User: A tyrosine on one of the target's helices has several binder side chains gathered around it. The target is D-glycero-beta-D-manno-heptose 1-phosphate adenylyltransferase from Halanaerobium, and the binder is a nanobody.

Target: MTAKIMQLDELKAQAKKDKAESELLVFTNGCFDILHVGHIRYLKKAAALGDKLILAVNSDSSVKSLKGEMRPFVPESERLEMLAALEMVDYLVSFAEIDATKLIREIEPQIYVKGGDYRIEDLPEAETVYNYGGKIVLVTEVKGKSTTNLIQKIKQSKNEK

Starting nanobody: QVQLQESGGGLVQAGGSLRLSCAASGTIFSDDDMGWYRQAPGKEREFVATIDYAGSTYYADSVKGRFTISRDNAKNTVYLQMNSLKPEDTAVYYCAVLTIRRAGGRYEFGYWGQGTQVTVSS

Predicted starting complex, target first:
Amino acid sequence: MTAKIMQLDELKAQAKKDKAESELLVFTNGCFDILHVGHIRYLKKAAALGDKLILAVNSDSSVKSLKGEMRPFVPESERLEMLAALEMVDYLVSFAEIDATKLIREIEPQIYVKGGDYRIEDLPEAETVYNYGGKIVLVTEVKGKSTTNLIQKIKQSKNEK
Amino acid sequence: QVQLQESGGGLVQAGGSLRLSCAASGTIFSDDDMGWYRQAPGKEREFVATIDYAGSTYYADSVKGRFTISRDNAKNTVYLQMNSLKPEDTAVYYCAVLTIRRAGGRYEFGYWGQGTQVTVSS
Repeated sequence: MTAKIMQLDELKAQAKKDKAESELLVFTNGCFDILHVGHIRYLKKAAALGDKLILAVNSDSSVKSLKGEMRPFVPESERLEMLAALEMVDYLVSFAEIDATKLIREIEPQIYVKGGDYRIEDLPEAETVYNYGGKIVLVTEVKGKSTTNLIQKIKQSKNEK
Repeated sequence: QVQLQESGGGLVQAGGSLRLSCAASGTIFSDDDMGWYRQAPGKEREFVATIDYAGSTYYADSVKGRFTISRDNAKNTVYLQMNSLKPEDTAVYYCAVLTIRRAGGRYEFGYWGQGTQVTVSS
């Protein structure tokens, strides 16, 4: 486990210290199952919004609850290890809940980021962010760079000779 | 610097309506949200509603369907139409500009008004 990967209590303490030092914390969450360049571009955009990027990653059990028993393709420990290697990610934490509401409530990051075609009204975390006065930013991923699109390309290549 | 002034609070019977107004002076950026929060005696301040510069809204579950937030960008004014008021809506209502700006080496995370009292009697 790298120095970036933290337990929630450790991350809470670090976040409190960072905020006391006037650092702007950006928080985003996701499965990050099969890492691709769309994830990298998304995380770079998120990191650019502040001083430190917190990335919360769904545990294996959380991914199964969200995406079914065949997911994740990459175990939590390996997903965390790969994400810890990314220069723009400062802190990593995993969570077993269906959404990041509990983590966000305990950390109170100033900026919460979601991607894709999410609408704020569909985010379970949104009211919690607004309650402590945080800001929500939606950033788009690059079209054609998704786990689904990668899976489709792999399936197509098996069917072609 | 942004200054906010609320108006329109008062005493109203349950089931009644009130319309709050908040005039902002100073610069409001296109990525700033305006919103309403409330604080009842002995409770923490809670979120009520936000509206962005383009008019997209978000409501707390407790007020959804009863309250309507609106915004006049030409006047830098935000409104809260409160219908079907309940005694649990009794609180001081605060207008806010939700922003992140660096001023004097520190981040500022919003500007707040002085508040206006809303009291809903049974």

How do they meet?

Advisor: All structures and binding effects here are predicted by computation, with no experimental measurement behind them. Numbering is sequential along each chain and follows no antibody scheme.

That tyrosine, Y130, lies against the binder's framework residues Y37 and F47 and its CDR2 residues T50 and Y58. In CDR3, I100, Y107 and F109 cluster around target L24, while D31 in CDR1 makes a backbone hydrogen bond with target K135. Each mutant is compared with the current lead, the best design so far.

User: What does G to I at binder position 110 do?

Advisor: The mutant outperforms the starting design in silico and becomes the current lead. This CDR3 glycine has no lasting contact with the target, whereas isoleucine grazes target G133. So light a touch explains little, though replacing a flexible glycine may also steady the loop.

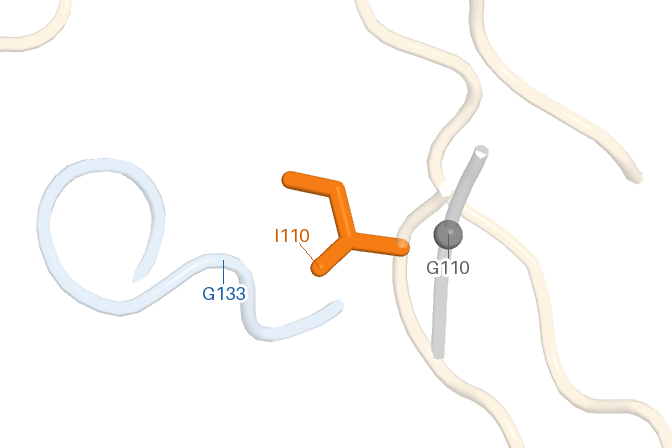
G to I at position 110 beside target G133, with the old residue gray, the new one orange and the target blue. Each close-up shows one of several predicted models, with close polar atoms joined by dashes; the text counts only contacts that most of the models share.

User: With I110 in place, what about L to I at position 98 and R to D at position 106?

Advisor: That pair is expected to give a much weaker binder, so it is dropped. Both sit in CDR3. Residue 98 shifts from target G133 to K135, and D106 hydrogen-bonds to target S22, which arginine only brushes. Branching near the backbone or the charge reversal could be costly, but their effects cannot be separated.

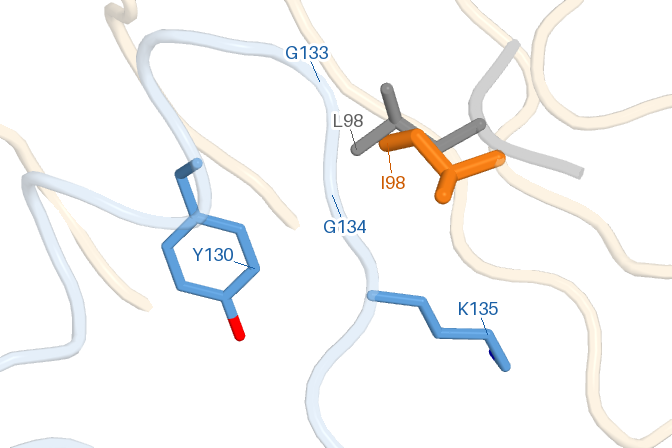
L to I at position 98, with target Y130, G133, G134 and K135.

User: And D to N at position 33, T to I at position 50 and I to E at position 110?

Advisor: This mutant underperforms the current lead in silico. Residue 33 in CDR1 trades a faint contact with target K135 for one with Y130. Residue 50 still rests on target Y130, and 110 still grazes G133. Losing a negative charge near a lysine may matter, although no swap is isolated.

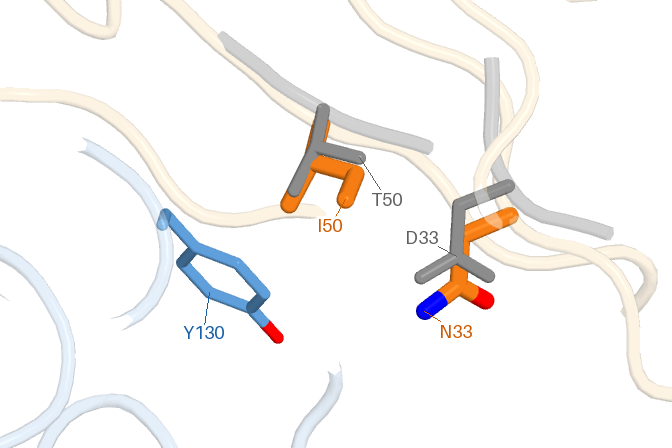
T to I at position 50 and D to N at position 33, with target Y130.

User: How do T to L at position 99 and I to F at position 110 fare?

Advisor: They underperform by a wide margin in silico. Residue 99 in CDR3 loses its light touch on target K135, while F110 presses more fully against target G133. These small contact changes do not account for so large a drop.

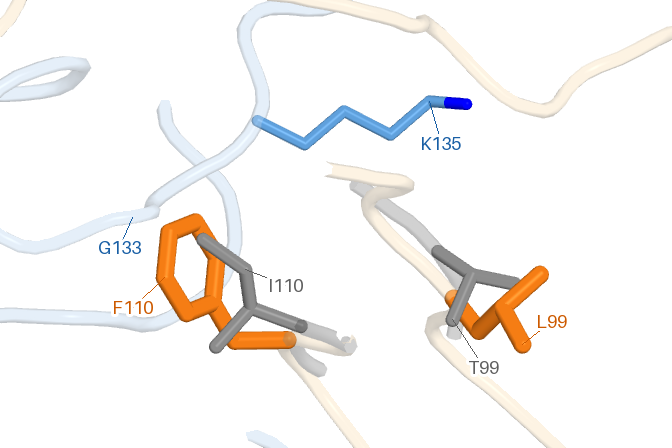
I to F at position 110 and T to L at position 99, with target G133 and K135.

User: What about I to L at position 100?

Advisor: A weaker binder is expected, so I100 stays. Isoleucine lies against target L24, I111 and K135, and leucine loses L24. The two are equal in size and differ in branching, which suggests that this patch is sensitive to shape.

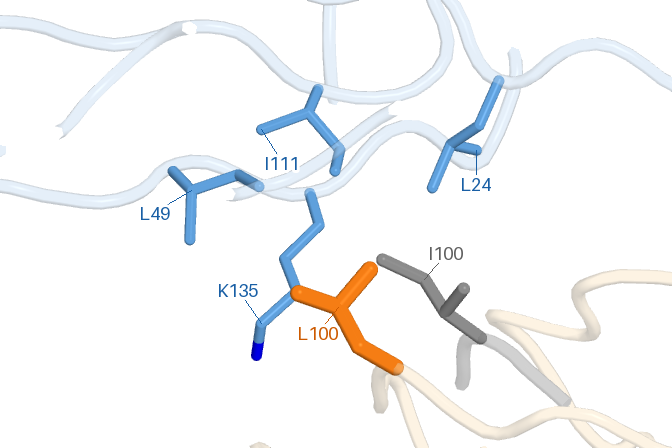
I to L at position 100, with target L24, L49, I111 and K135.

User: Suppose the swaps are D to Q at position 31, Y to N at position 58 and F to N at position 109?

Advisor: In silico, that mutant underperforms badly. Q31 keeps the backbone hydrogen bond with target K135. N58 holds target I120 and Y130 but gives up E121, A126 and E127. N109 leaves target L24 and Q110 and merely skims Y132 and G133. Replacing two rings with small polar groups probably sacrifices much buried surface, though each swap's share is unknown.

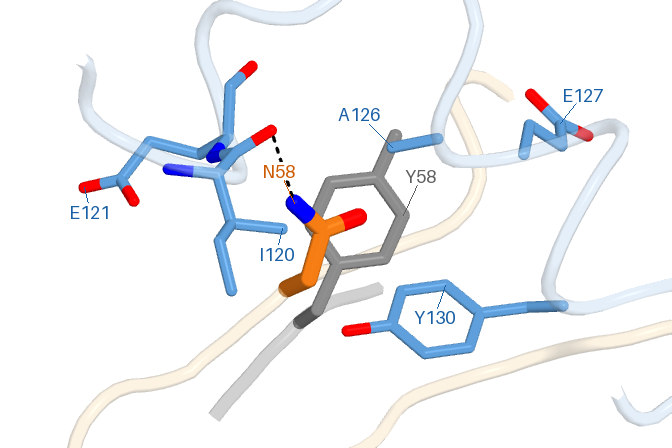
Y to N at position 58, with target I120, E121, A126, E127 and Y130.

User: What happens with G to N at position 105?

Advisor: It is expected to be a weaker binder. Either residue at this CDR3 position only brushes target S22, so the contacts offer no explanation. The loop may need a backbone shape that glycine adopts more easily.

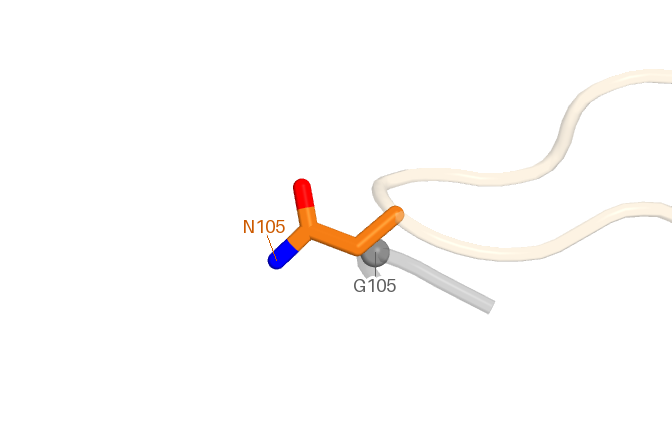
G to N at position 105, with no target residue near enough to draw.

User: And T to V at position 50?

Advisor: The mutant performs about the same as the current lead in silico, and T50 stays. Both side chains sit against target Y130. Valine has a methyl where threonine has a hydroxyl, so that hydroxyl appears to add little.

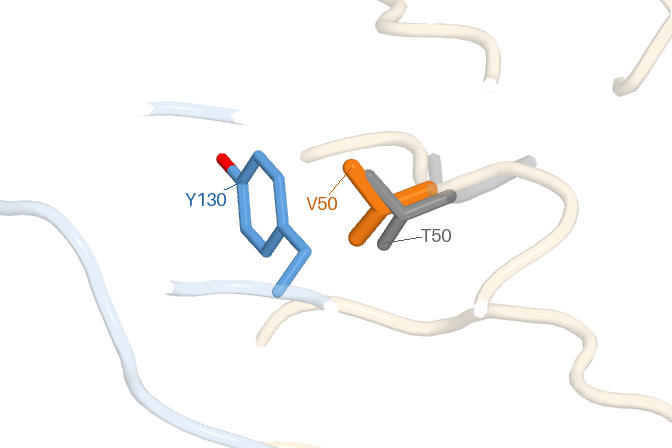
T to V at position 50, with target Y130.

User: What comes of Y to F at position 58, L to R at position 98 and F to L at position 109?

Advisor: Together they outperform the current lead in silico, and all three are carried forward. F58 covers the same target residues as tyrosine: I120, E121, A126, E127 and Y130. Where L98 meets target G133, R98 reaches Y130 and hydrogen-bonds to the G134 backbone. L109 keeps target Q110 but lacks the L24 contact in this model. Arginine's long chain and hydrogen-bonding tip plausibly suit that stretch of backbone, but the gain belongs to the set.

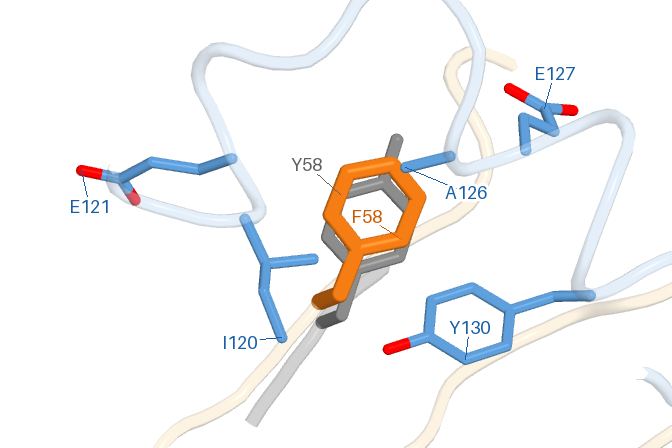
Y to F at position 58, with target I120, E121, A126, E127 and Y130.

User: From there, what about T to A at position 57 and Y to W at position 107?

Advisor: This mutant is expected to be a stronger binder and takes over as the current lead. Residue 57 in CDR2 has no persistent target contact in either form. W107 keeps tyrosine's contacts with target L24 and D51, including the hydrogen bond to D51, and loses S22. The broader ring may cover that patch better while still donating a hydrogen bond, though A57 could contribute indirectly.

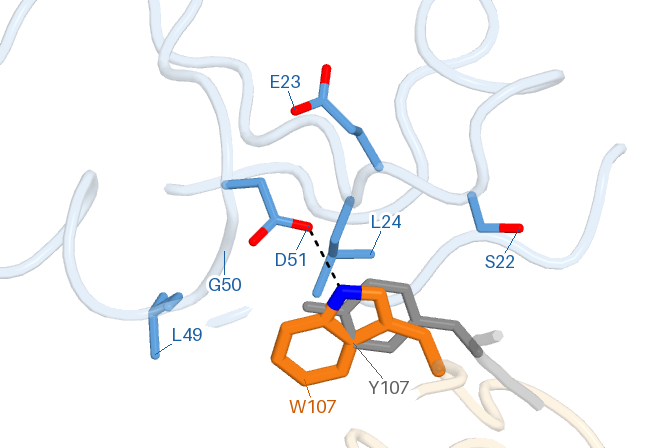
Y to W at position 107, with target S22, E23, L24, L49, G50 and D51.

User: How about D to E at position 31, I to L at position 100 and I to V at position 110?

Advisor: The combination underperforms in silico. Each position keeps its target partners: K135 for residue 31, I111 and K135 for 100, and a trace of G133 for 110. Elsewhere, binder W107 no longer nestles against target D51, so even conservative swaps may disturb another part of the interface.

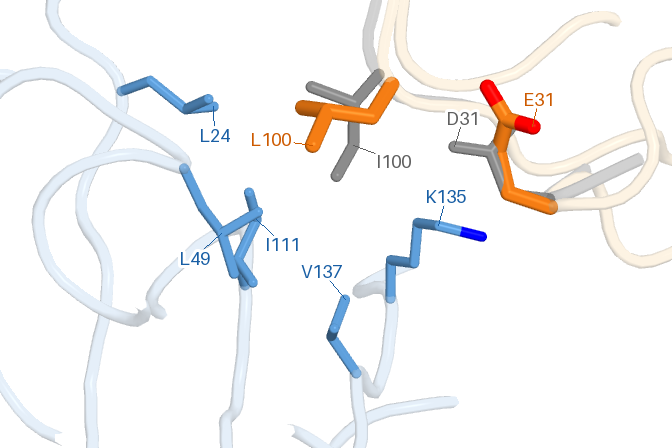
I to L at position 100 and D to E at position 31, with target L24, L49, I111, K135 and V137.

User: What does L to V at position 109 do?

Advisor: A far weaker binder is expected. In the current lead, L109 touches both target L24 and Q110. The mutant cannot be placed reliably on the target, so its contacts are unknown. Valine is shorter and branches nearer the backbone, and may fail to span that gap.

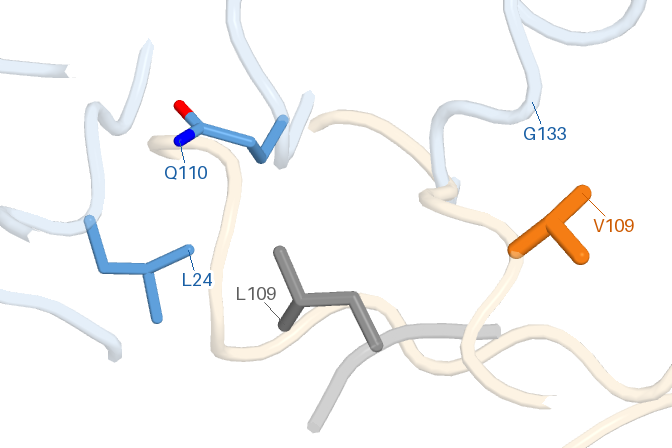
L to V at position 109, laid onto the current lead's pose, with target L24, Q110 and G133.

User: And R to E at position 102, R to H at position 106 and L to A at position 109?

Advisor: This CDR3 mutant underperforms heavily in silico. Residue 102 loses its slight contact with target D51, while 106 still skims S22. A109 lets go of target L24 and Q110, and binder W107 loses both its packing and its hydrogen bond with D51. A shortened side chain at 109 and a new negative charge near D51 are both plausible causes.

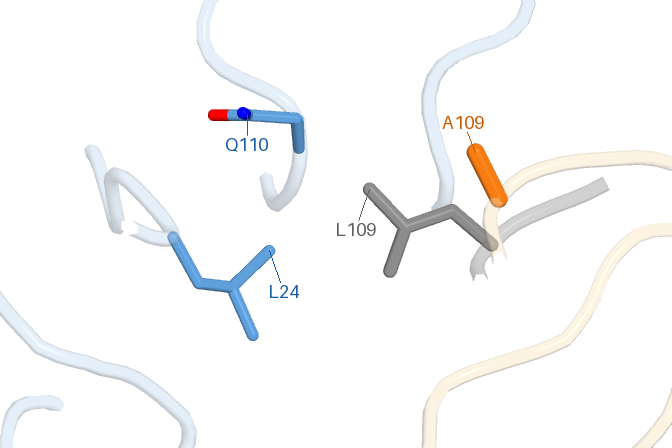
L to A at position 109, with target L24 and Q110.

User: What about R to Q at position 98 with I to L at position 110?

Advisor: The pair is expected to make a weaker binder. Q98 preserves the hydrogen bond to the backbone of target G134 but loses arginine's contacts with Y130 and G133. L110 grazes G133 much as isoleucine does. Arginine may therefore offer more than its hydrogen bond, although the swap at 110 could share the cost.

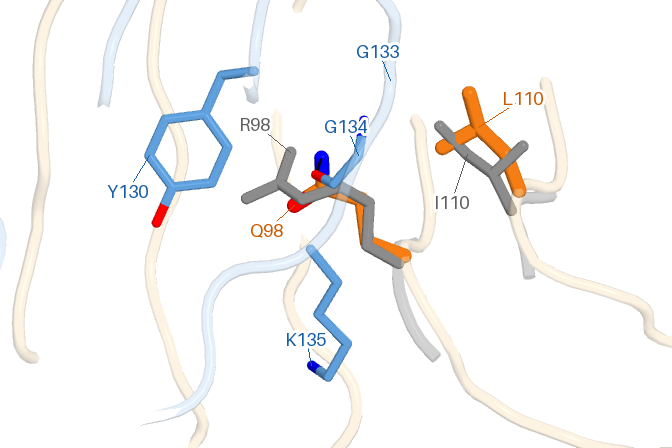
R to Q at position 98 and I to L at position 110, with target Y130, G133, G134 and K135.

User: How do D to M at position 33, R to Y at position 98 and I to Y at position 100 turn out?

Advisor: They underperform the current lead in silico. D33 by now forms a salt bridge with target K135, which M33 exchanges for a faint touch on Y130. Y98 only skims target Y130, G133 and G134, without the hydrogen bond. Y100 adds target L24, Q110 and G134 and hydrogen-bonds to the backbones of Q110 and G133. Binder W107 gains target G50, but L109 loses L24 and Q110. The bulky Y100 may displace L109, and the new contacts apparently do not repay the losses.

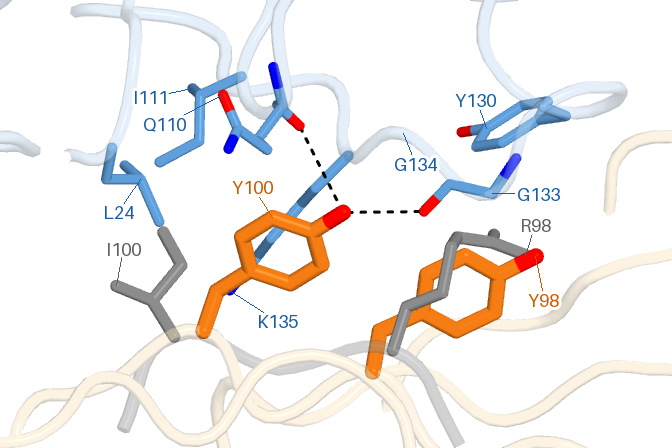
I to Y at position 100 and R to Y at position 98, with target L24, Q110, I111, Y130, G133, G134 and K135.

User: What is the effect of T to Y at position 99?

Advisor: The expected result is a weaker binder. Threonine lightly touches target K135, while tyrosine finds no stable partner. Leucine loses the same contact in the earlier pair, so a small residue may fit this part of the loop better.

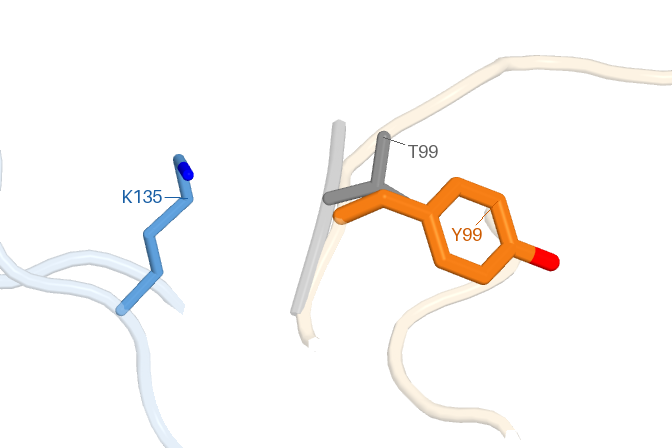
T to Y at position 99, with target K135.

User: And F to L at position 58?

Advisor: It underperforms in silico, so F58 stays. Leucine retains target I120, E121, A126 and Y130 but misses E127, and binder R98 loses its hydrogen bond to target G134. A flat ring seems to cover this helical surface best, consistent with the tyrosine, phenylalanine and asparagine versions.

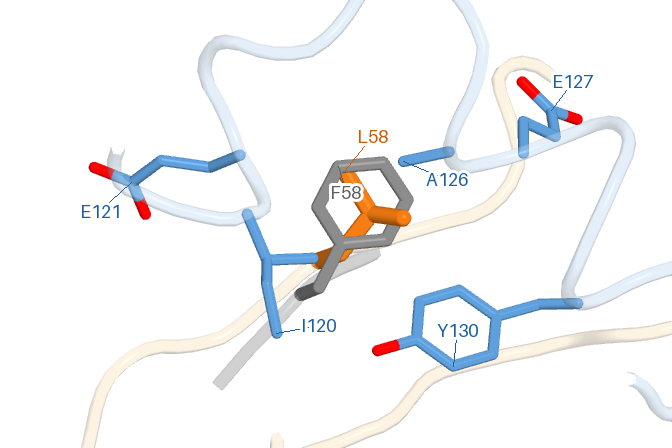
F to L at position 58, with target I120, E121, A126, E127 and Y130.

User: Which design is best overall, and what does this target want from a binder?

Advisor: The best design is: QVQLQESGGGLVQAGGSLRLSCAASGTIFSDDDMGWYRQAPGKEREFVATIDYAGSAFYADSVKGRFTISRDNAKNTVYLQMNSLKPEDTAVYYCAVRTIRRAGGRWELIYWGQGTQVTVSS

It carries T to A at position 57, Y to F at 58, L to R at 98, Y to W at 107, F to L at 109 and G to I at 110. It is expected to be a much stronger binder than the start, and its interface is modelled with confidence.

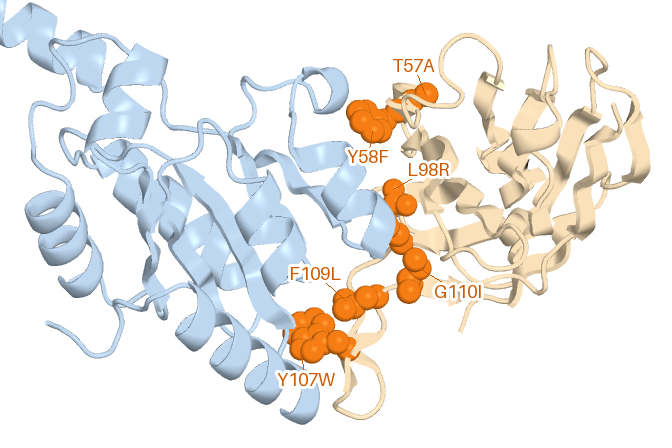
The whole final complex, with the target pale blue, the binder pale orange and the side chains that differ from the start as orange spheres.

On the target's helices, the predictions favor an aromatic ring at binder position 58 and threonine or valine at 50. Binder Y37 and F47 complete the cluster around target Y130, though neither is varied.

Along target G133 to K135, they favor a long hydrogen-bond donor, R98, and an acidic D33, both judged only from combined swaps. Single swaps support T99 and isoleucine at 100 and 110.

Around target L24, Q110 and D51, they favor a large hydrogen-bonding ring at 107 and a hydrophobic side chain with at least leucine's reach at 109.

They disfavor shrinking 109 further, removing the ring at 58, enlarging 99 or replacing G105 with asparagine. Extra contacts are also a poor guide when they come at the expense of existing ones.